Tuning an antibody Fv against an Amycolatopsis DUF3558 protein

The target, a DUF3558 domain-containing protein from Amycolatopsis: MLAPKVSQPLTNTAPYVTDPCSALPISEIEKVGGKVKGTSIAESIVGKSCQWTFDGSTGNVSGGFYAGNKRGLNSLYLENQAGRLSTFQPHAPVEGYPAVVYSAGDEGAGSCALAVGVRDDLTYTVNTQLRTGNPALADPCKMAEQIAAAEITRLKAAS

The starting Fv: VH: QVQLKESGPGLVQPSQTLSLTCTVSGFYLTFTVINWVRQATGRGLEWMGGVDYFEDTYYNSALKSRLTITRDTSKSQVFLKMHSLQSEDTATYYCARENVRPFAAPEGMNAWGQGTTVTVSS VL: DIQMTQSPASLSASLGETVTIECRASEDVGKSLAWYQQKPGKSPQLLIYNADFLETGVPSRFSGSGSGTQYSLKINSLQSEDVASYFCQHYYGTPLTFGGGTKLELK

Predicted complex (target, then binder):
């Protein structure tokens, strides 16, 4: 309702909703965050994400298609309208898809949450949690943008 | 600063309903999962249930029949009601935040209240 | 439901020693595993999440490891302030479950 409509919905997301680590090779993550020591699938109430953990305890980043959030980006617009977000920043489109950077507070300096609306009812969401030593610590949102762009580019190429 | 604070009666009688309130500050409930965890004296930690930012609830199967968790984001409060109390429900009750970032993968319970002790007297 | 089995139930060690606490899950939890410290009379505090990632402010003498069904918490160079109970907990879906705890004491 409040969020921009997604004019070119991605339709090839289903395999990556259930297997989010197959959506991007580790090499795409390592380009932006340094060596990955491990990957895992994390399950939340809103869906599954792949979590990439960086070597040397310098942080992690996750990405997932949160199918449990059936309102897509609109949930963030509604929460912002209600005054329940600490930050809410509509972002320039990511590979032509509407996006929002947001926070609820208390996330810390190495954190960025970026949600990209790939359908009106679905986001690809990237969360960073970076620590001292990570090459992306100075600009965690740039890492999140790069990862989201890589995912969407791959999905567009495969469709 | 992030704080969670449990409040409610310290002493209740068997068969009564327990009502607890968790009041939070320093963050918004909007995209968090709040869990209730209890600890009986001499026992470990037991997850009771939680409420997510869609207000869906999840319960320990052993407690589900008598447990209700709700929230009011405008008041920054989460509520626990548990029916049919018995002496084995005597415990310290905690509320805890599961993660701070909206739509993030779970990262354990990274903020806990101080706990409130509930004694169910026979 | 995923059951967490923690060992040992209690442990005595001297200052400066290295101690290890084990946690086994009844099924693969995908590194969705946390460790908590609970000092006497206090609330639990998160030490480690995602099996091996240290929470902010936790001393580097704590470390976590493991995958699949087997996980460990290691405390190097034990300090007096490490006297506490330690719990593992999975968050690979609901219900969430804790290990039975390990009480750590000084000799």

The site spans strands carrying Gln51, Ser62, Tyr102, Asn127 and Gln129, a helical stretch with Leu76 and Glu79, and loops around Ile45, Asn69, Arg84, Asp106 and Arg131. Binder residues are marked VH or VL and numbered sequentially along each chain; unmarked residues are the target's. Every structure and every effect of a swap here is computed, not measured. Each variant is compared with the parent, the best design so far.

The first variant combines VH R101Q and A105W in CDR-H3 with VL F53H in CDR-L2. The starting Fv has no reliable placement on the target, so the old residues have no assignable contacts. The predicted call is reduced binding. The variant is just as poorly placed, and no single swap can be blamed.

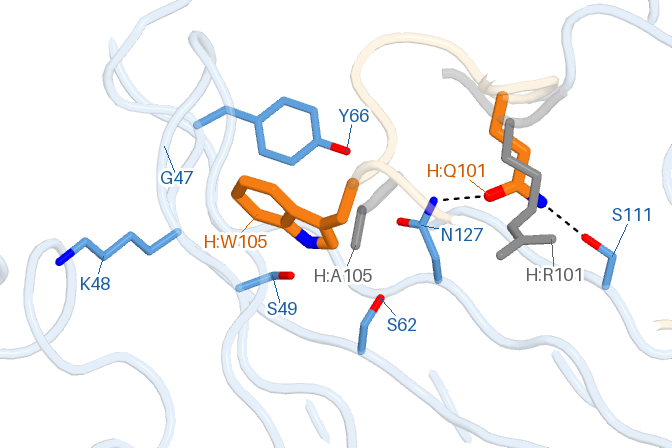
VH A105W and R101Q near target Ser49, Ser62, Tyr66 and Asn127, with old side chains gray, new ones orange and target residues blue. Each close-up shows one of several predicted models, with close polar atoms joined by dashes; a bond that most other predictions lack is treated as absent in the text.

VL F53T on its own trades an aromatic ring with no known partner for a small hydroxyl side chain. In the model, this lowers affinity. The ring may offer useful surface, but the docking remains too uncertain to tell.

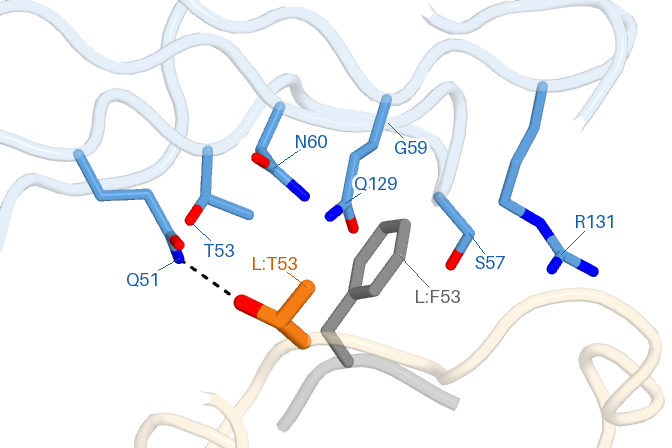
VL F53T near target Gly59, Asn60 and Arg131.

VH Y53K puts a positive charge in CDR-H2, while VL D52E and F53Y lengthen an acid and add a hydroxyl in CDR-L2. The old contacts are again unknown. This variant shows poorer predicted binding, with no settled pose to explain it.

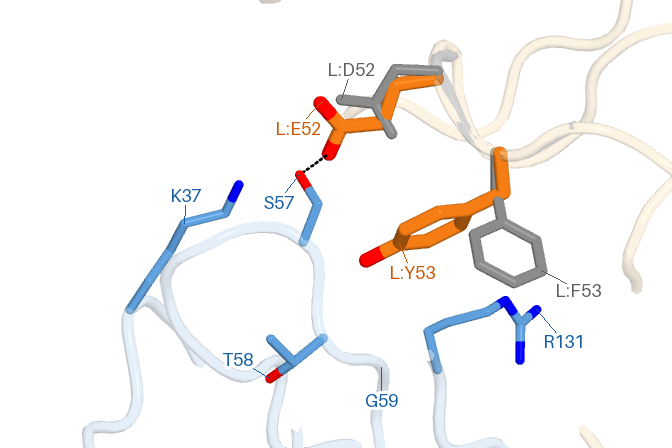
VL F53Y and D52E near target Lys37, Ser57 and Arg131, with the old binder laid onto the new pose.

VH Y53F, F103Y and N110D remove a hydroxyl from CDR-H2 and add a hydroxyl and an acid to CDR-H3, in the same unplaced parent. The variant should bind less tightly. These conservative swaps also leave the docking unresolved.

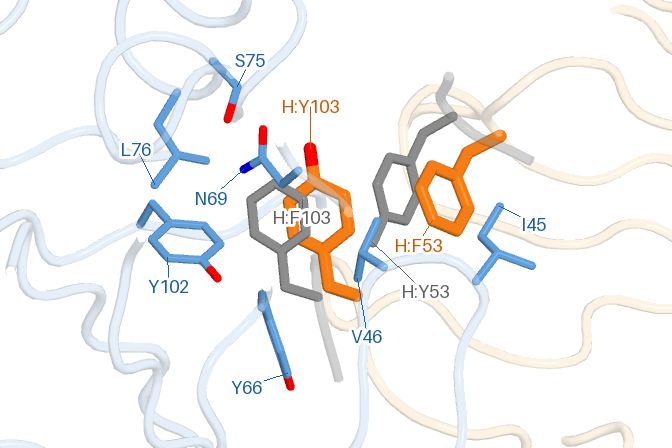
VH F103Y and Y53F near target Ile45, Val46, Tyr66 and Tyr102.

VH Y58V, VH R101S and VL D52S shrink three side chains of unknown role and remove two charges. As a result, predicted affinity decreases. There is still no trustworthy interface from which to read a cause.

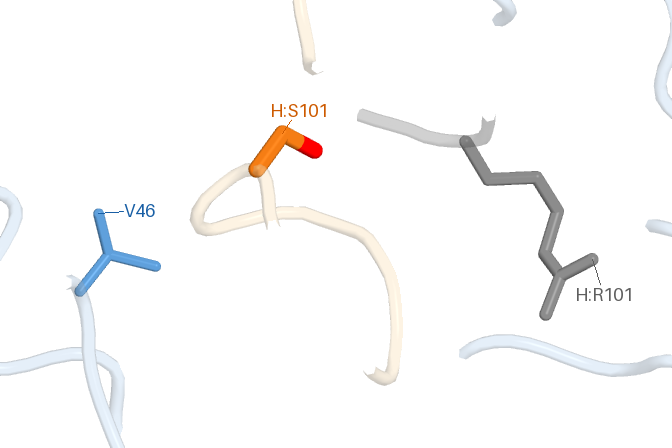
VH R101S near target Val46, with the old binder laid onto the new pose.

VH Y58H alone replaces a CDR-H2 tyrosine, also without assignable contacts, with a smaller, more polar ring. Next to the parent, it is predicted to bind better, and it becomes the new parent. The Fv now takes up a definite pose, yet VH His58 makes no persistent contact with the target. The effect may be indirect, perhaps through the shape of the loop.

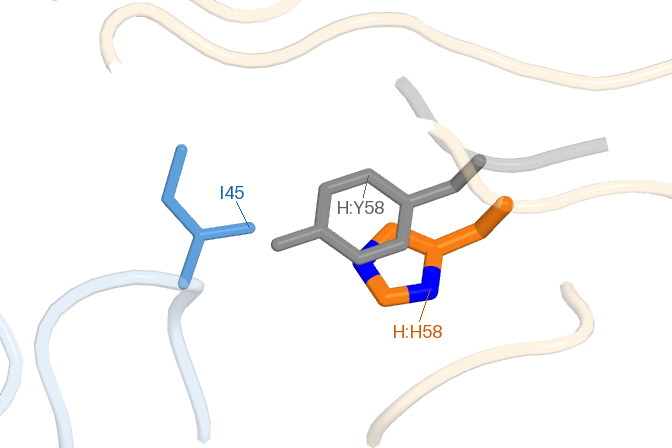
VH Y58H near target Ile45.

VH T30N and E107H come with VL Y91N. In the parent, VH Thr30 in CDR-H1 rests against Glu79 and hydrogen-bonds to it, VH Glu107 in CDR-H3 hydrogen-bonds to Gln129, and VL Tyr91 in CDR-L3 has no lasting target contact. The prediction is sharply reduced binding. The pose becomes uncertain again. Disturbing polar anchors on separate loops is a plausible cause, though the VL swap could also matter.

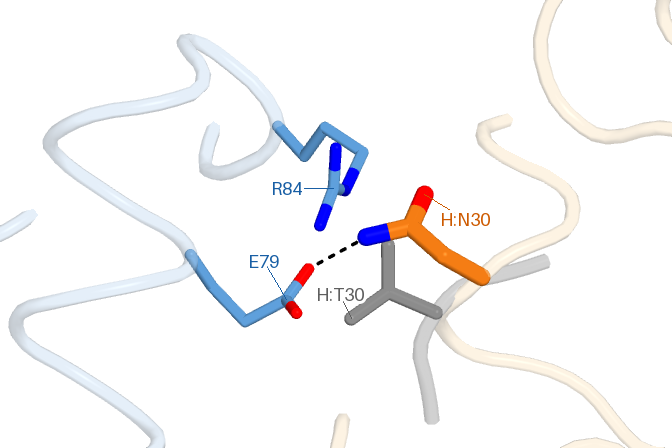
VH T30N near target Glu79 and Arg84.

VH D52G and Y53P remodel CDR-H2, where VH Asp52 lies against Ile45 and VH Tyr53 covers Ile45 and Val46. The pair raises computed affinity, and both swaps are carried forward. VH Gly52 only grazes Ile45 and VH Pro53 keeps Val46, while VH Asp56 moves onto Ile45 and VL Thr56 gains a hydrogen bond to Arg131. Removing a charge beside a hydrophobic patch may help, as may a reshaped backbone, but the two swaps cannot be separated.

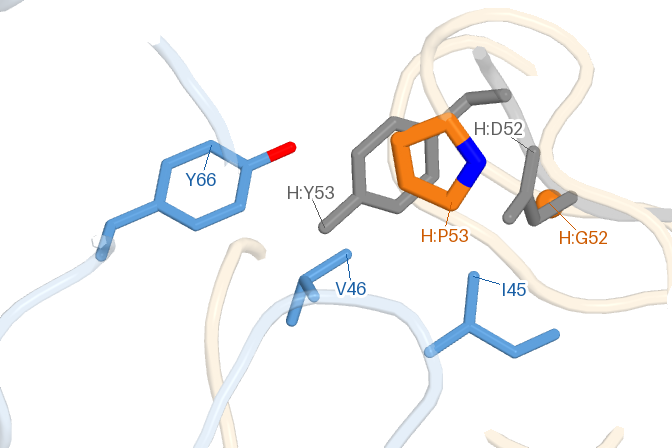
VH Y53P and D52G near target Ile45, Val46 and Tyr66.

VH D56I makes the acid now touching Ile45 hydrophobic. The variant shows essentially unchanged predicted binding, so the parent stays. The isoleucine still meets Ile45. VH Val100 picks up Asp106 and VH Phe103 picks up Asn69, but VL Thr56 loses its bond to Arg131. The changes may cancel, or this position may simply be tolerant.

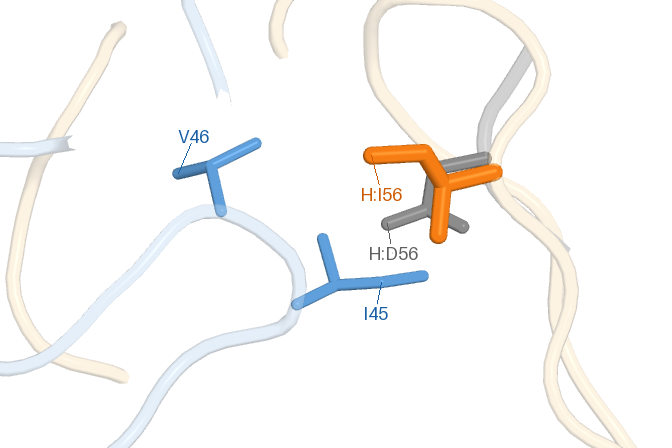
VH D56I near target Ile45 and Val46.

VH Y28K replaces a CDR-H1 ring that lies along Arg84, Leu85 and Ser86, at a position whose backbone hydrogen-bonds to that of Ala104. This variant should bind less tightly than the parent. The lysine keeps the backbone bond and touches Arg84, Leu85 and Ala104, but loses Ser86; VH Pro102 gains contact with Glu107. A flexible, positive chain beside Arg84 is probably a poor substitute for a flat ring.

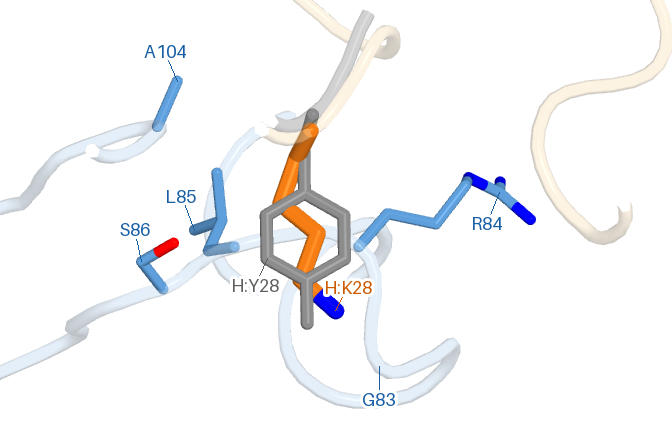
VH Y28K near target Arg84, Leu85, Ser86 and Ala104.

VH P53S and VL F53N put small polar residues in place of a proline touching Val46 and a ring touching Ser57, Gly59 and Arg131. Predicted affinity decreases as a result. The serine just brushes Ile45, and the asparagine hardly reaches Thr53 and Asn60. VH Arg101 gains a hydrogen bond to Gln129, while VH Glu107 loses one to Gln51. Lost packing at either position could account for the drop.

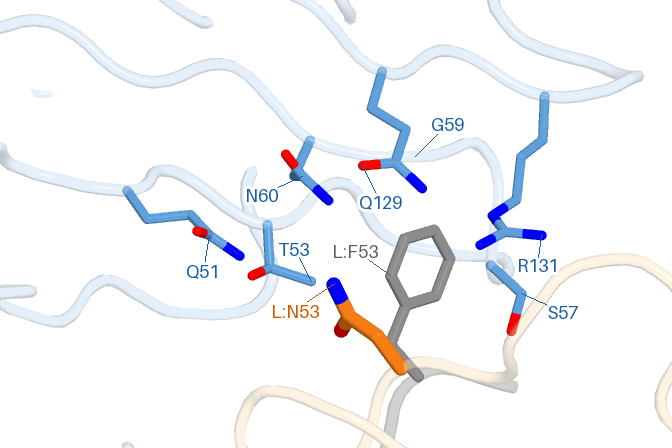
VL F53N near target Thr53, Ser57, Gly59, Asn60 and Arg131.

VH Y28F removes only the hydroxyl from the ring on Arg84, Leu85 and Ser86. In the model it binds about as well as the parent, which is retained. The phenylalanine keeps those contacts and the Ala104 backbone bond and adds Gly83, although the VL Thr56 bond to Arg131 lapses. Taken with the lysine result, this suggests that the ring matters and the hydroxyl is dispensable.

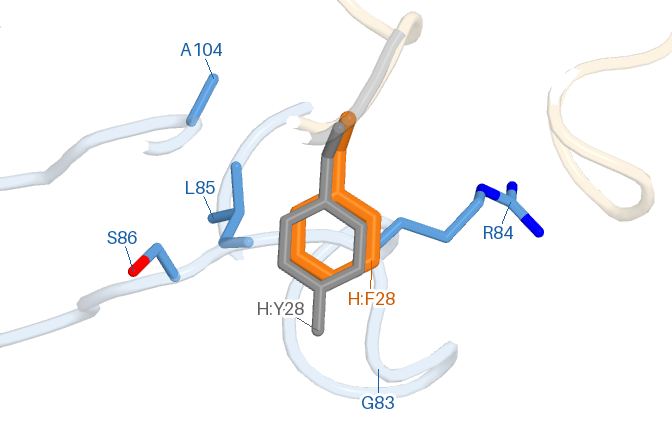
VH Y28F near target Gly83, Arg84, Leu85 and Ser86.

VH R101M neutralizes an arginine that leans on Glu107 and Gln129 and hydrogen-bonds to the Thr128 backbone. The predicted call is little effect on binding, and the arginine stays. Methionine fits against Glu107, Ser111, Ala113 and Asn127. Elsewhere, VL Tyr49 loses a bond to Gln129, VH Pro53 leaves Val46, VL Phe53 trades Arg131 for Thr53, and VL Lys31 nears the like-charged Lys37. Packing by a long side chain can apparently stand in for the charge here.

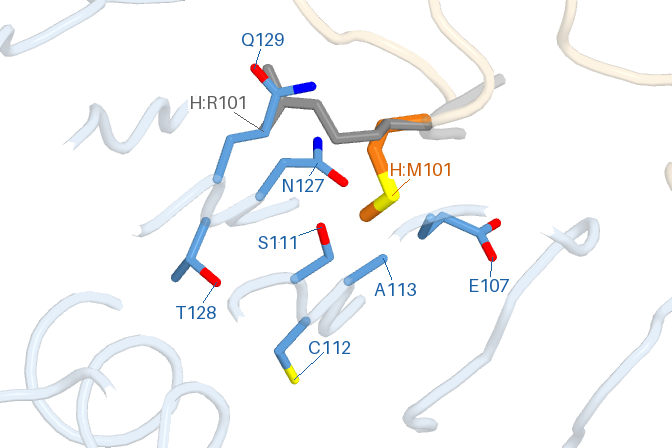
VH R101M near target Glu107, Ser111, Ala113 and Asn127.

VH F103V shrinks a CDR-H3 ring that contacts Val46, Tyr66, Tyr102 and Thr125. The swap leaves computed affinity about level and is not kept. The valine only skims Thr125 and Asn127, VH Glu107 switches a hydrogen bond from Gln51 to Asn60, and VL Phe53 gains Thr53. Despite its many neighbors, the ring seems to add little net benefit.

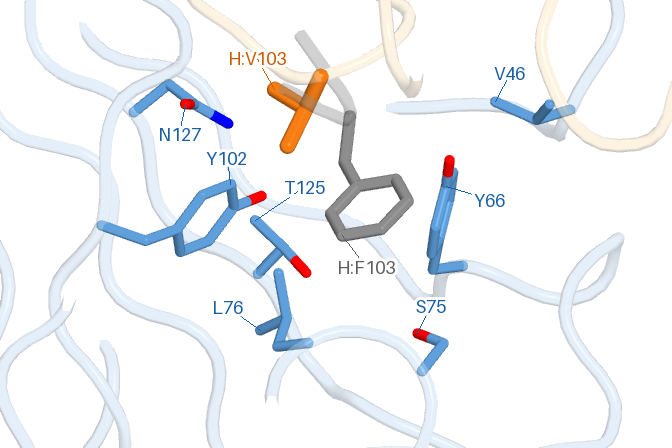
VH F103V near target Val46, Tyr66, Tyr102, Thr125 and Asn127.

VH F54L, F103G and A104I remove that same ring, replace another resting on Tyr66 and Asn69, and enlarge an alanine touching Asn127. The variant shows better predicted binding, and all three swaps go forward. The pose shifts: VH Leu54 meets Ile45 and Val46, the VH Gly103 backbone hydrogen-bonds to Ser62, and VH Ile104 covers Asn127 and Gln129. VH Phe31 moves from Glu79 to Tyr102, VH Phe27 and VH Tyr28 gain Gly105 and Ala104 respectively, and VH Pro53 and VH Pro102 slip off Val46 and Tyr102. Glycine may let CDR-H3 settle closer to the strands, but the credit belongs to the set.

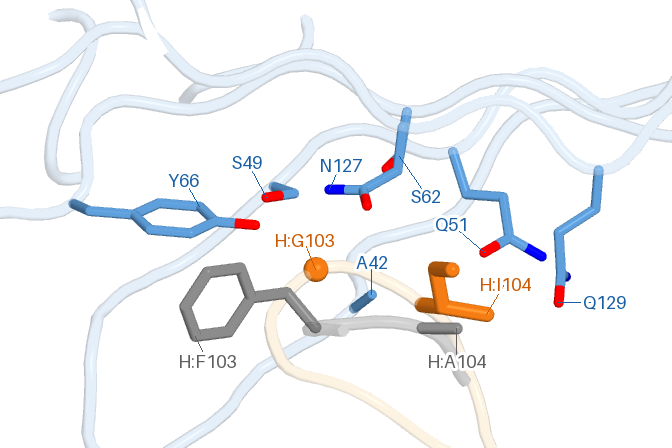
VH F103G and A104I near target Gln51, Ser62, Asn127 and Gln129, with the old binder laid onto the new pose.

VH P53W puts a large ring where the proline now only grazes Ile45. Next to the parent, this variant is predicted to bind better, and it is kept. The tryptophan lies against Val46 and Asn69, probably filling space left by the shift. VH Pro102 gains Ile45, and hydrogen bonds form from VH Arg101 to Asn127 and from the VH Gly103 backbone to Ser44. In exchange, VH Leu54 leaves Val46, VH Phe27 leaves Gly105, and VH Arg101 loses its packing against Glu107.

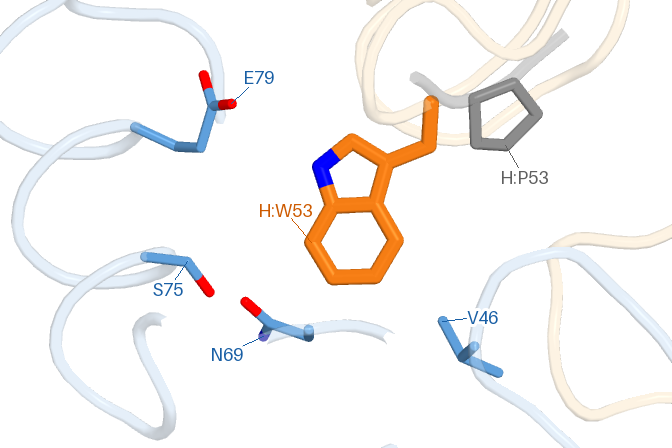
VH P53W near target Val46, Asn69, Ser75 and Glu79.

That variant is the best of the run, with a confidently modelled interface and far better predicted binding than the start. It carries VH D52G, Y53W, F54L, Y58H, F103G and A104I, with VL unchanged.

Its sequence: VH: QVQLKESGPGLVQPSQTLSLTCTVSGFYLTFTVINWVRQATGRGLEWMGGVGWLEDTHYNSALKSRLTITRDTSKSQVFLKMHSLQSEDTATYYCARENVRPGIAPEGMNAWGQGTTVTVSS VL: DIQMTQSPASLSASLGETVTIECRASEDVGKSLAWYQQKPGKSPQLLIYNADFLETGVPSRFSGSGSGTQYSLKINSLQSEDVASYFCQHYYGTPLTFGGGTKLELK

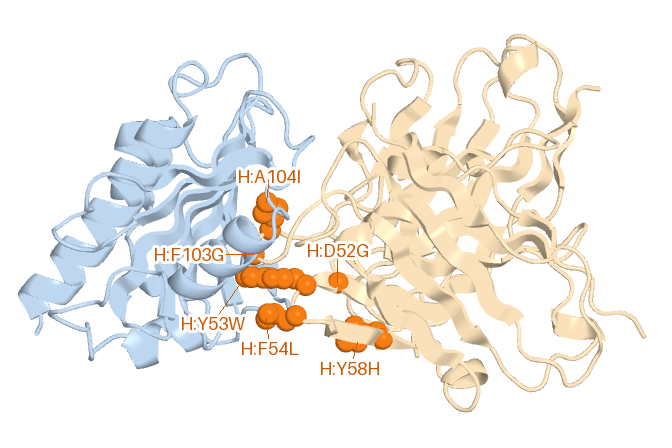
The whole final complex, with the target pale blue, the binder pale orange and side chains that differ from the start as orange spheres.

The predictions favor an interface carried mostly by VH. In CDR-H1, they favor an aromatic ring at VH 28 along Arg84 to Ser86, with VH Thr30 against Glu79 and VH Phe31 among Leu76, Leu85, Tyr102 and Ala104. In CDR-H2, the Ile45 and Val46 patch suits hydrophobic cover from VH Trp53 and VH Leu54, alongside glycine at VH 52. Histidine is preferred to tyrosine at VH 58, for reasons the contacts leave open.

In CDR-H3, the favored arrangement has VH Gly103 offering its backbone to Ser44 and Ser62, VH Ile104 over Asn127 and Gln129, and VH Glu107 bonded to Gln129. VH Arg97 and VH Arg101 form salt bridges to Asp106 and Glu107, though methionine was tolerated at VH 101 in an earlier parent. VL Tyr49 adds a hydrogen bond to Arg131.

The predictions disfavor lysine at VH 28 and, most strongly, changing VH Thr30, VH Glu107 and VL Tyr91 together. They also argue for leaving VL Phe53 alone: every variant replacing it fares worse, although only threonine was tried by itself, before there was a reliable pose.